The target is an antitoxin, possibly a single domain of it: MTVVYTRTGTPMGGKQSEALAYFRARAAAIKKNYGVEPEVKVRAGGPVGQVIMISRMKDLAEFEATKRRVIADTAEGKIPTAPDGVFASGEDALWLEL

The starting binder is a nanobody, numbered sequentially along its chain: QVQLQESGGGLVQPGGSLRLSCAASGRTSNVEAISWFRQAPGKEREFVAVAIIASGKTFYADSVQGRFTVSRDDAKNTVYLQMNSLKPEDTAVYYCAILARRSPSGFEYYWGQGTQVTVSA

Structures and binding effects alike are a prediction model's presumably reasonable guesses, not measurements.

## Variant 1

Problem: What happens when binder serine 35 changes to methionine and serine 105 to histidine?

Solution: The modelled interface deteriorates sharply, so the starting design remains the baseline. Ser35 in CDR1 only grazes target Leu60, and Ser105 in CDR3 grazes target Gly90 and Asp92. The variant cannot be placed reliably, perhaps because one or both larger side chains lack room.

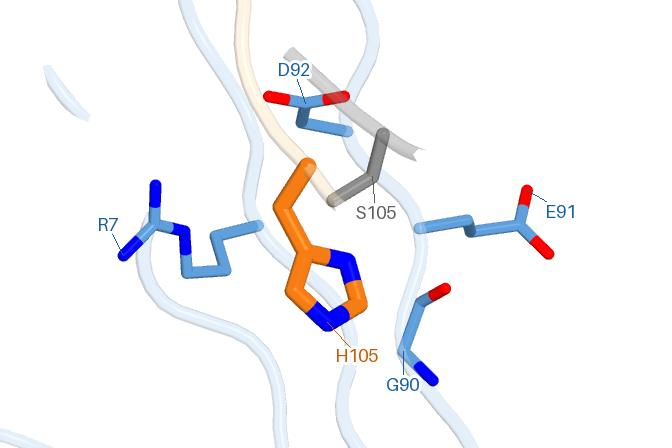
Serine 105 to histidine beside target Arg7 and Gly90 to Asp92, with old side chains gray, new ones orange and target residues blue. The close-ups each come from a single predicted structure, whose polar contacts are dashed; the description keeps to bonds found in a majority of the models.

## Variant 2

Problem: How does the binder fare with phenylalanine 59 to methionine and serine 105 to asparagine?

Solution: Predicted binding is essentially unchanged, and the baseline stays. In CDR2, Met59 keeps the hydrophobic contacts of Phe59 with target Met1 and Leu96 but loses Leu98. Asn105 gains a hydrogen bond to the target's Gly90 backbone. The effects may offset each other, or both may be small.

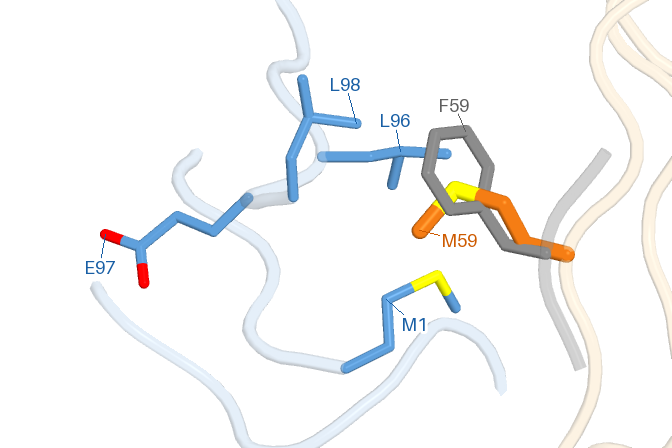
Phenylalanine 59 to methionine near target Met1, Leu96 and Leu98.

## Variant 3

Problem: What follows from serine 105 to histidine with glycine 106 to valine, both in CDR3?

Solution: This is a poorer predicted binder, with an uncertain placement, and is set aside. The baseline's Gly106 backbone hydrogen-bonds to target Asp92. Branched valine could restrict that backbone, or histidine could crowd the target strand.

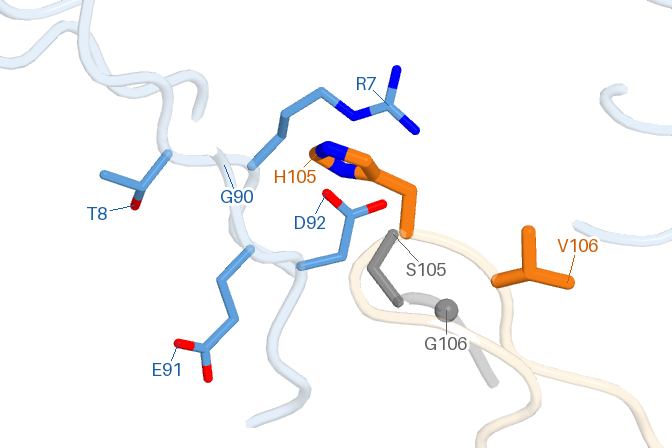
Serine 105 to histidine and glycine 106 to valine near target Arg7 and Gly90 to Asp92.

## Variant 4

Problem: What is the effect of binder serine 35 to aspartate and glycine 106 to alanine?

Solution: The modelled interface deteriorates greatly, and neither mutation is kept. No dependable pose emerges. Aspartate would put a charge beside the target's hydrophobic Leu60, a plausible cost, while alanine might disturb the backbone bond to target Asp92.

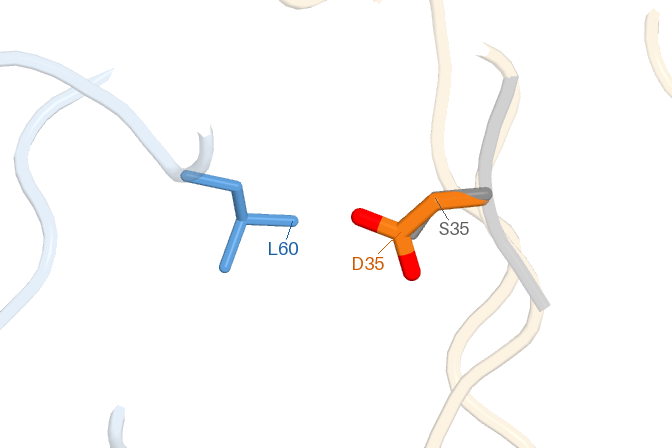
Serine 35 to aspartate near target Leu60, with the variant overlaid on the baseline pose.

## Variant 5

Problem: How do serine 105 to threonine and tyrosine 109 to phenylalanine, both in CDR3, affect the interface?

Solution: The modelled interface improves, and this variant becomes the baseline. Thr105 rests against target Gly90, Glu91 and Asp92 and makes a backbone hydrogen bond with Arg7. Binder Pro104 gains a backbone-to-backbone bond with Asp92 as Gly106 loses its bond there. Phe109 meets the target helix at Phe63 and Glu64, as tyrosine did, so the hydroxyl seems dispensable. The new contacts suggest a better-seated loop, though neither mutation is tested alone.

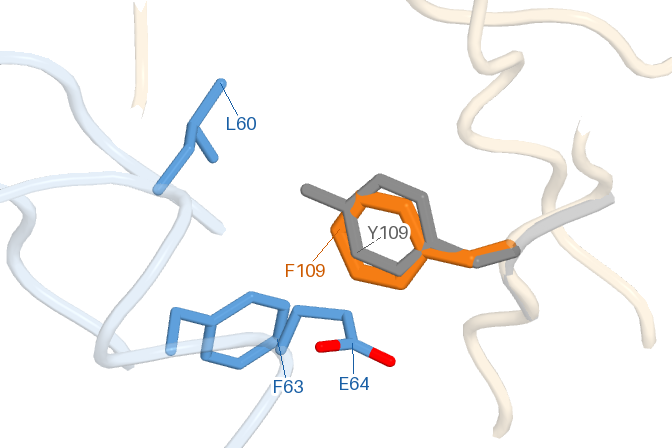
Tyrosine 109 to phenylalanine near target Leu60, Phe63 and Glu64.

## Variant 6

Problem: What if CDR3 takes arginine 101 to tyrosine and phenylalanine 107 to aspartate?

Solution: A far poorer predicted binder results, with no trustworthy pose, and the baseline holds. Arg101 hydrogen-bonds to the target's Asp92 backbone. Phe107 lies against target Tyr5, Asp92 and Ala93 and makes a backbone hydrogen bond with Lys67. Replacing that ring with aspartate probably sacrifices packing and brings like charges together near Asp92.

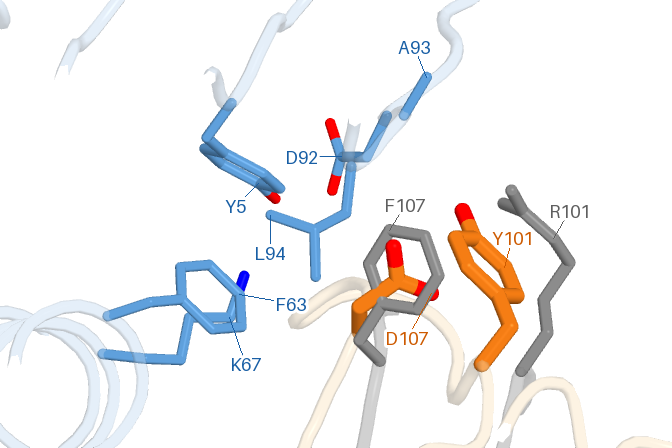
Phenylalanine 107 to aspartate and arginine 101 to tyrosine near target Tyr5, Lys67 and Asp92 to Leu94.

## Variant 7

Problem: How does the binder respond to isoleucine 52 to leucine, glycine 106 to valine, phenylalanine 107 to proline and phenylalanine 109 to lysine?

Solution: The modelled interface deteriorates, so the baseline stays. The binder adopts a different pose. In CDR2, residue 52 leaves target Leu96 for Arg68, Ile71 and Ala72. Val106 meets target Ala82 and Phe87, Pro107 forms a backbone bond with Ala82, and Lys109 hydrogen-bonds to the Ala75 backbone. Losing both CDR3 rings may release the original site.

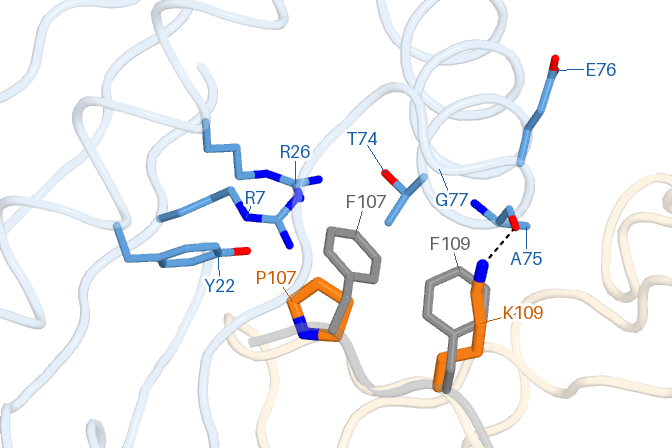
Phenylalanine 107 to proline and phenylalanine 109 to lysine near target Arg7, Tyr22 and Thr74 to Gly77, with the old binder overlaid on the new pose.

## Variant 8

Problem: What comes of binder serine 35 to phenylalanine and phenylalanine 109 to histidine?

Solution: Predicted binding falls steeply, and the baseline is retained. The model cannot settle on a pose. A ring at 35 may crowd target Leu60, and the more polar histidine may cover target Phe63 less well than Phe109 does.

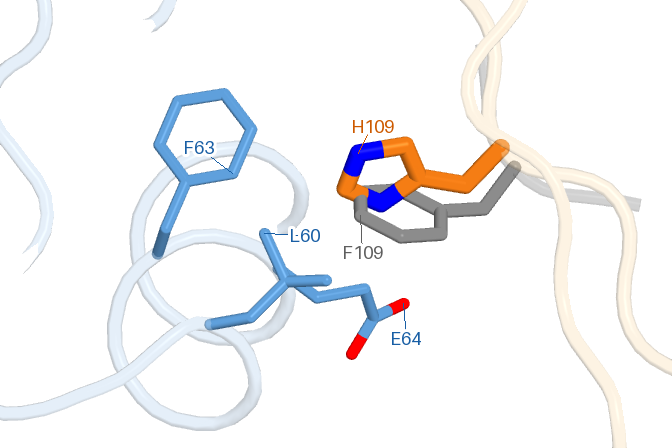
Phenylalanine 109 to histidine near target Leu60, Phe63 and Glu64.

## Variant 9

Problem: What happens with binder valine 50 to phenylalanine, phenylalanine 59 to leucine, leucine 99 to glutamine and phenylalanine 109 to histidine?

Solution: This is a much poorer predicted binder and is discarded. Its placement is unreliable. In the baseline, Val50 of CDR2 contacts target Leu60, and Leu99 of CDR3 brushes Phe63 and Leu94. Added bulk at 50 or polarity at 99 and 109 could spoil this hydrophobic fit, but the causes cannot be separated.

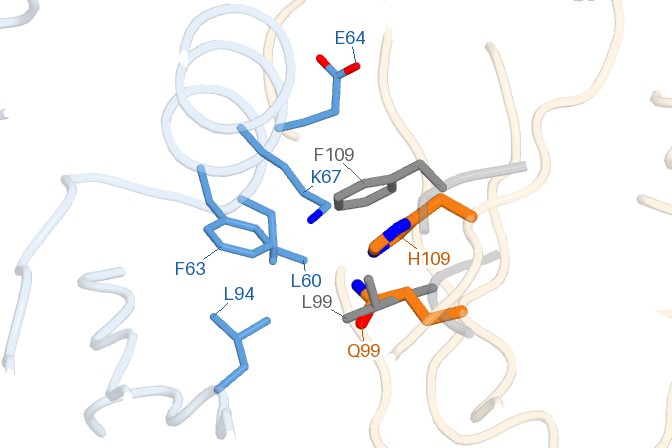
Phenylalanine 109 to histidine and leucine 99 to glutamine near target Leu60, Phe63 and Leu94, with the variant overlaid on the baseline pose.

## Variant 10

Problem: How do proline 104 to phenylalanine and phenylalanine 109 to methionine play out in CDR3?

Solution: The modelled interface deteriorates badly, leaving the baseline in place and no clear pose. Pro104 bonds to target Asp92 through its backbone, which another residue could also do. Losing the flat ring against target Phe63 and Glu64 is therefore a plausible cause, though unproven.

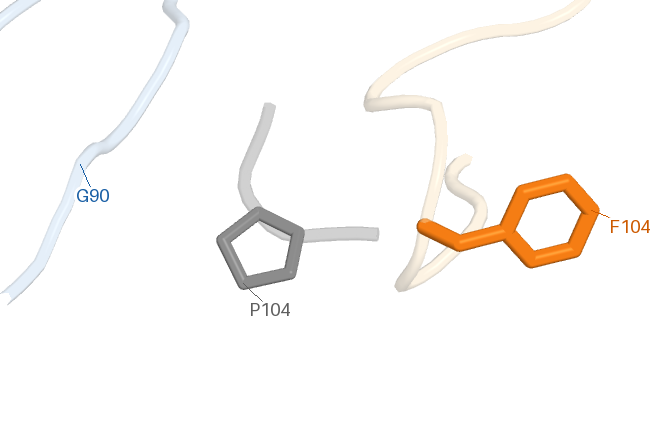
Proline 104 to phenylalanine near target Gly90, with the variant overlaid on the baseline pose.

## Variant 11

Problem: What results from binder serine 35 to tyrosine and leucine 99 to isoleucine?

Solution: The variant is a far poorer predicted binder, lacks a credible pose and is dropped. Both original residues touch the target only lightly, Ser35 at Leu60 and Leu99 at Phe63 and Leu94. Tyrosine's bulk or isoleucine's branching may upset the binder's own packing.

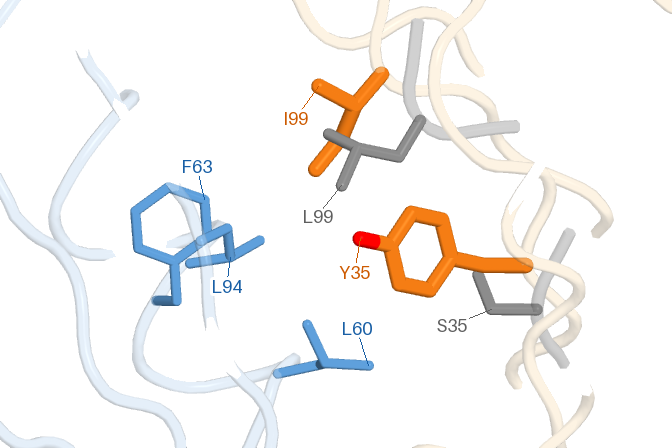
Leucine 99 to isoleucine and serine 35 to tyrosine near target Leu60, Phe63 and Leu94.

## Variant 12

Problem: What do binder phenylalanine 59 to proline and proline 104 to leucine do?

Solution: The modelled interface holds about level, and the baseline stays. Pro59 keeps target Met1 and Leu98 but loses Leu96. Leu104 preserves the backbone bond to target Asp92, although Thr105 no longer rests on that residue. Apparently 59 needs no aromatic ring and 104 needs no proline.

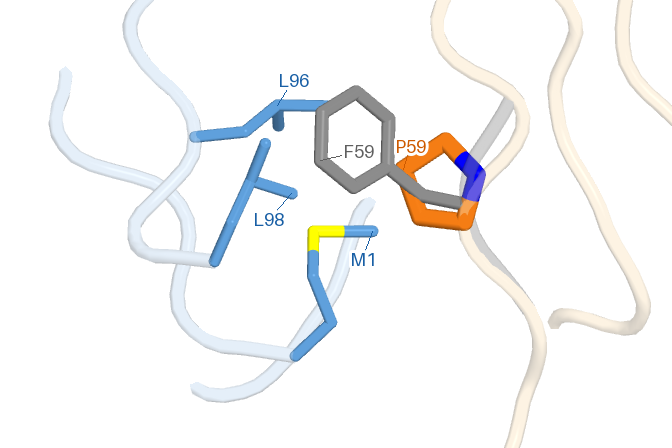
Phenylalanine 59 to proline near target Met1, Leu96 and Leu98.

## Variant 13

Problem: What is the outcome of binder phenylalanine 59 to leucine and phenylalanine 109 to aspartate?

Solution: Predicted binding drops heavily, no firm pose is found, and neither mutation is kept. Since 59 tolerates methionine and proline, suspicion falls on Asp109, which would remove the ring beside target Phe63 and put a negative charge near Glu64.

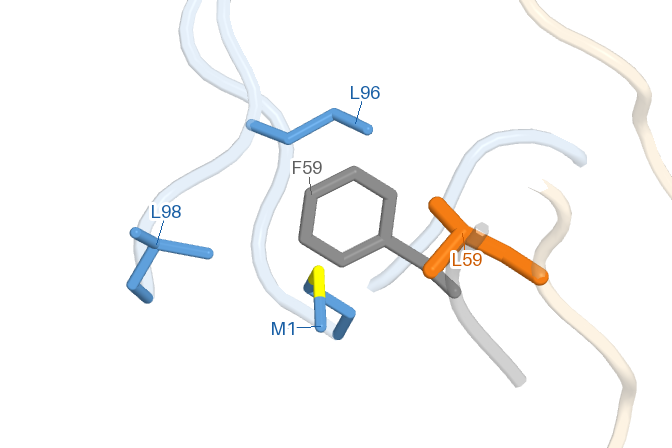
Phenylalanine 59 to leucine near target Met1, Leu96 and Leu98.

## Variant 14

Problem: How does the binder fare with alanine 33 to leucine and glycine 106 to serine?

Solution: The modelled interface improves greatly, making this the new baseline. Ala33 in CDR1 has no lasting target contact, whereas Leu33 reaches target Leu60, and binder Leu99 now sits against Phe63. Ser106 only skims target Asp92, as glycine did. Fuller hydrophobic packing is the likely explanation, though serine may contribute.

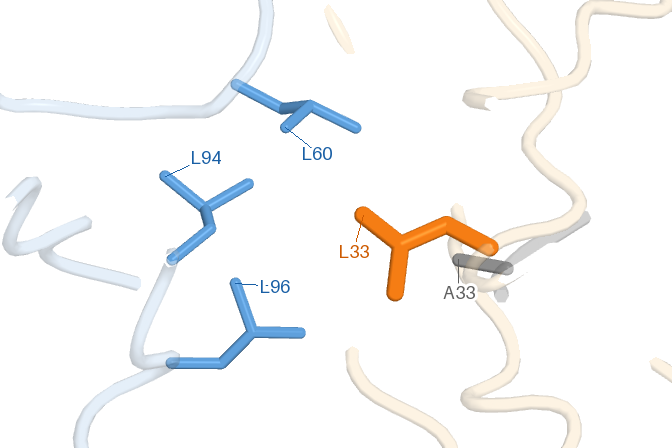
Alanine 33 to leucine near target Leu60, Leu94 and Leu96.

## Variant 15

Problem: What follows from binder serine 29 to glutamate, isoleucine 52 to proline, arginine 102 to isoleucine and proline 104 to arginine?

Solution: This is a better predicted binder, and all four mutations enter the baseline. Arg104 keeps the backbone bond to target Asp92 and adds a salt bridge with Glu91 and a hydrogen bond to the Gly90 backbone. Pro52 gives up target Leu96, which Leu33 now reaches. Phe109 gains target Lys67, while Val50 loosens from Leu60. Positions 29 in CDR1 and 102 in CDR3 stay out of steady contact. Charge pairing at 104 plausibly helps but is not isolated.

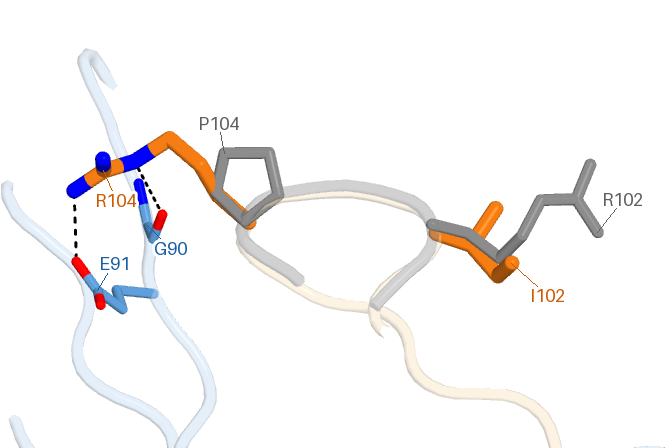
Proline 104 to arginine and arginine 102 to isoleucine near target Gly90 and Glu91.

## Variant 16

Problem: What if binder leucine 33 goes to tyrosine and leucine 99 to tyrosine?

Solution: The modelled interface deteriorates markedly, and the baseline stands. Tyr33 keeps target Leu60 but trades Leu96 for Leu94, Tyr99 touches Phe63 and Leu94, and Val50 gains Leu60 and Leu96. However, binder Phe107 and Phe109 lose their hydrogen bond and packing, respectively, with target Lys67, and framework Phe47 loses Asp59. The larger rings may wedge the surfaces apart.

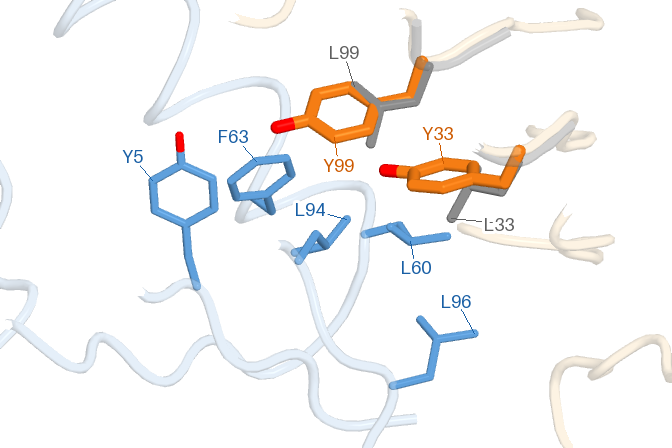
Leucine 33 to tyrosine and leucine 99 to tyrosine near target Leu60, Phe63, Leu94 and Leu96.

## Variant 17

Problem: What comes of binder leucine 33 to tryptophan, valine 50 to leucine, threonine 105 to isoleucine and phenylalanine 109 to alanine?

Solution: A much poorer predicted binder emerges, without a convincing pose, and is set aside. Tryptophan and leucine may overfill the space by target Leu60 and Leu96. Isoleucine removes a hydroxyl beside the target's acidic strand, and alanine probably cannot span Phe63, Glu64 and Lys67. Any of these could be responsible.

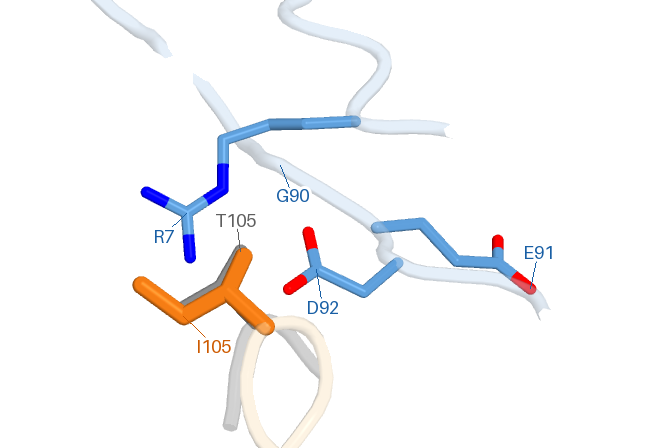
Threonine 105 to isoleucine near target Arg7 and Gly90 to Asp92.

## Variant 18

Problem: How do binder serine 35 to glycine and glutamate 108 to lysine affect the interface?

Solution: The modelled interface deteriorates severely, so the baseline stays. Gly35 loses its light touch on target Leu60, and Lys108 in CDR3 loses its touch on Lys67. Binder Leu33, Phe47 and Thr105 pull away from target Leu96, Leu60 and Asp92, respectively, although Val50 gains Leu60 and Pro52 gains Leu96. Glycine may loosen the binder's structure, and lysine may repel Lys67.

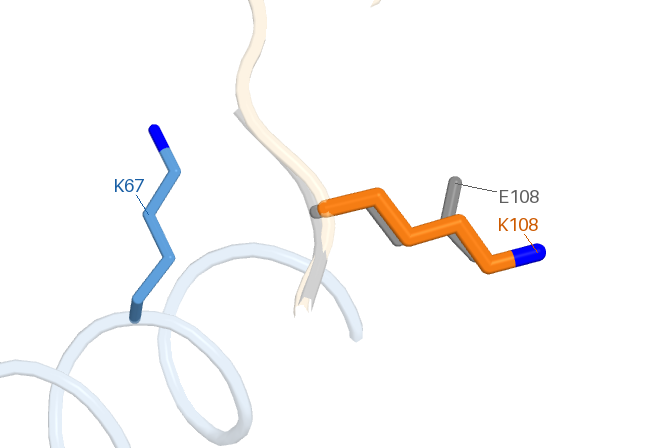
Glutamate 108 to lysine near target Lys67.

## What the target wants

The best design is variant 15, which carries the mutations of variants 5 and 14 and is a far better predicted binder than the start, with a confidently modelled interface: QVQLQESGGGLVQPGGSLRLSCAASGRTENVELISWFRQAPGKEREFVAVAPIASGKTFYADSVQGRFTVSRDDAKNTVYLQMNSLKPEDTAVYYCAILARISRTSFEFYWGQGTQVTVSA

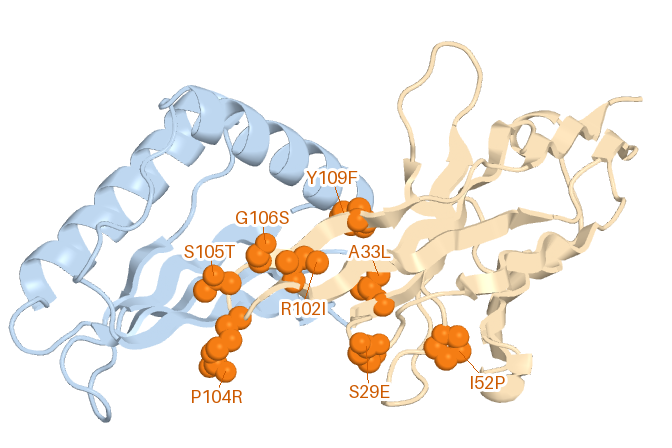
The final complex, with the target pale blue, the binder pale orange and side chains that differ from the start as orange spheres.

The predictions favor hydrophobic cover for target Met1, Leu60, Phe63, Leu96 and Leu98. Binder Leu33 and Leu99 supply it alongside framework Phe37 and Phe47, and Phe59, which tolerates methionine or proline. They also favor aromatic rings at binder 107, against target Tyr5, Asp92 and Ala93, and at 109, against Phe63, Glu64 and Lys67, with framework Trp111 also meeting Glu64.

Along the target strand from Gly90 to Asp92, the predictions favor hydrogen bonds and a complementary charge, provided by binder Arg101, Arg104 and Thr105, with a small residue at 106.

The predictions disfavor variants that replace Ser35, put large rings at 33 or 99, remove the rings at 107 or 109, place histidine at 105 or reverse the charge at 108. Because every mutation is tested in combination, these preferences remain inferences.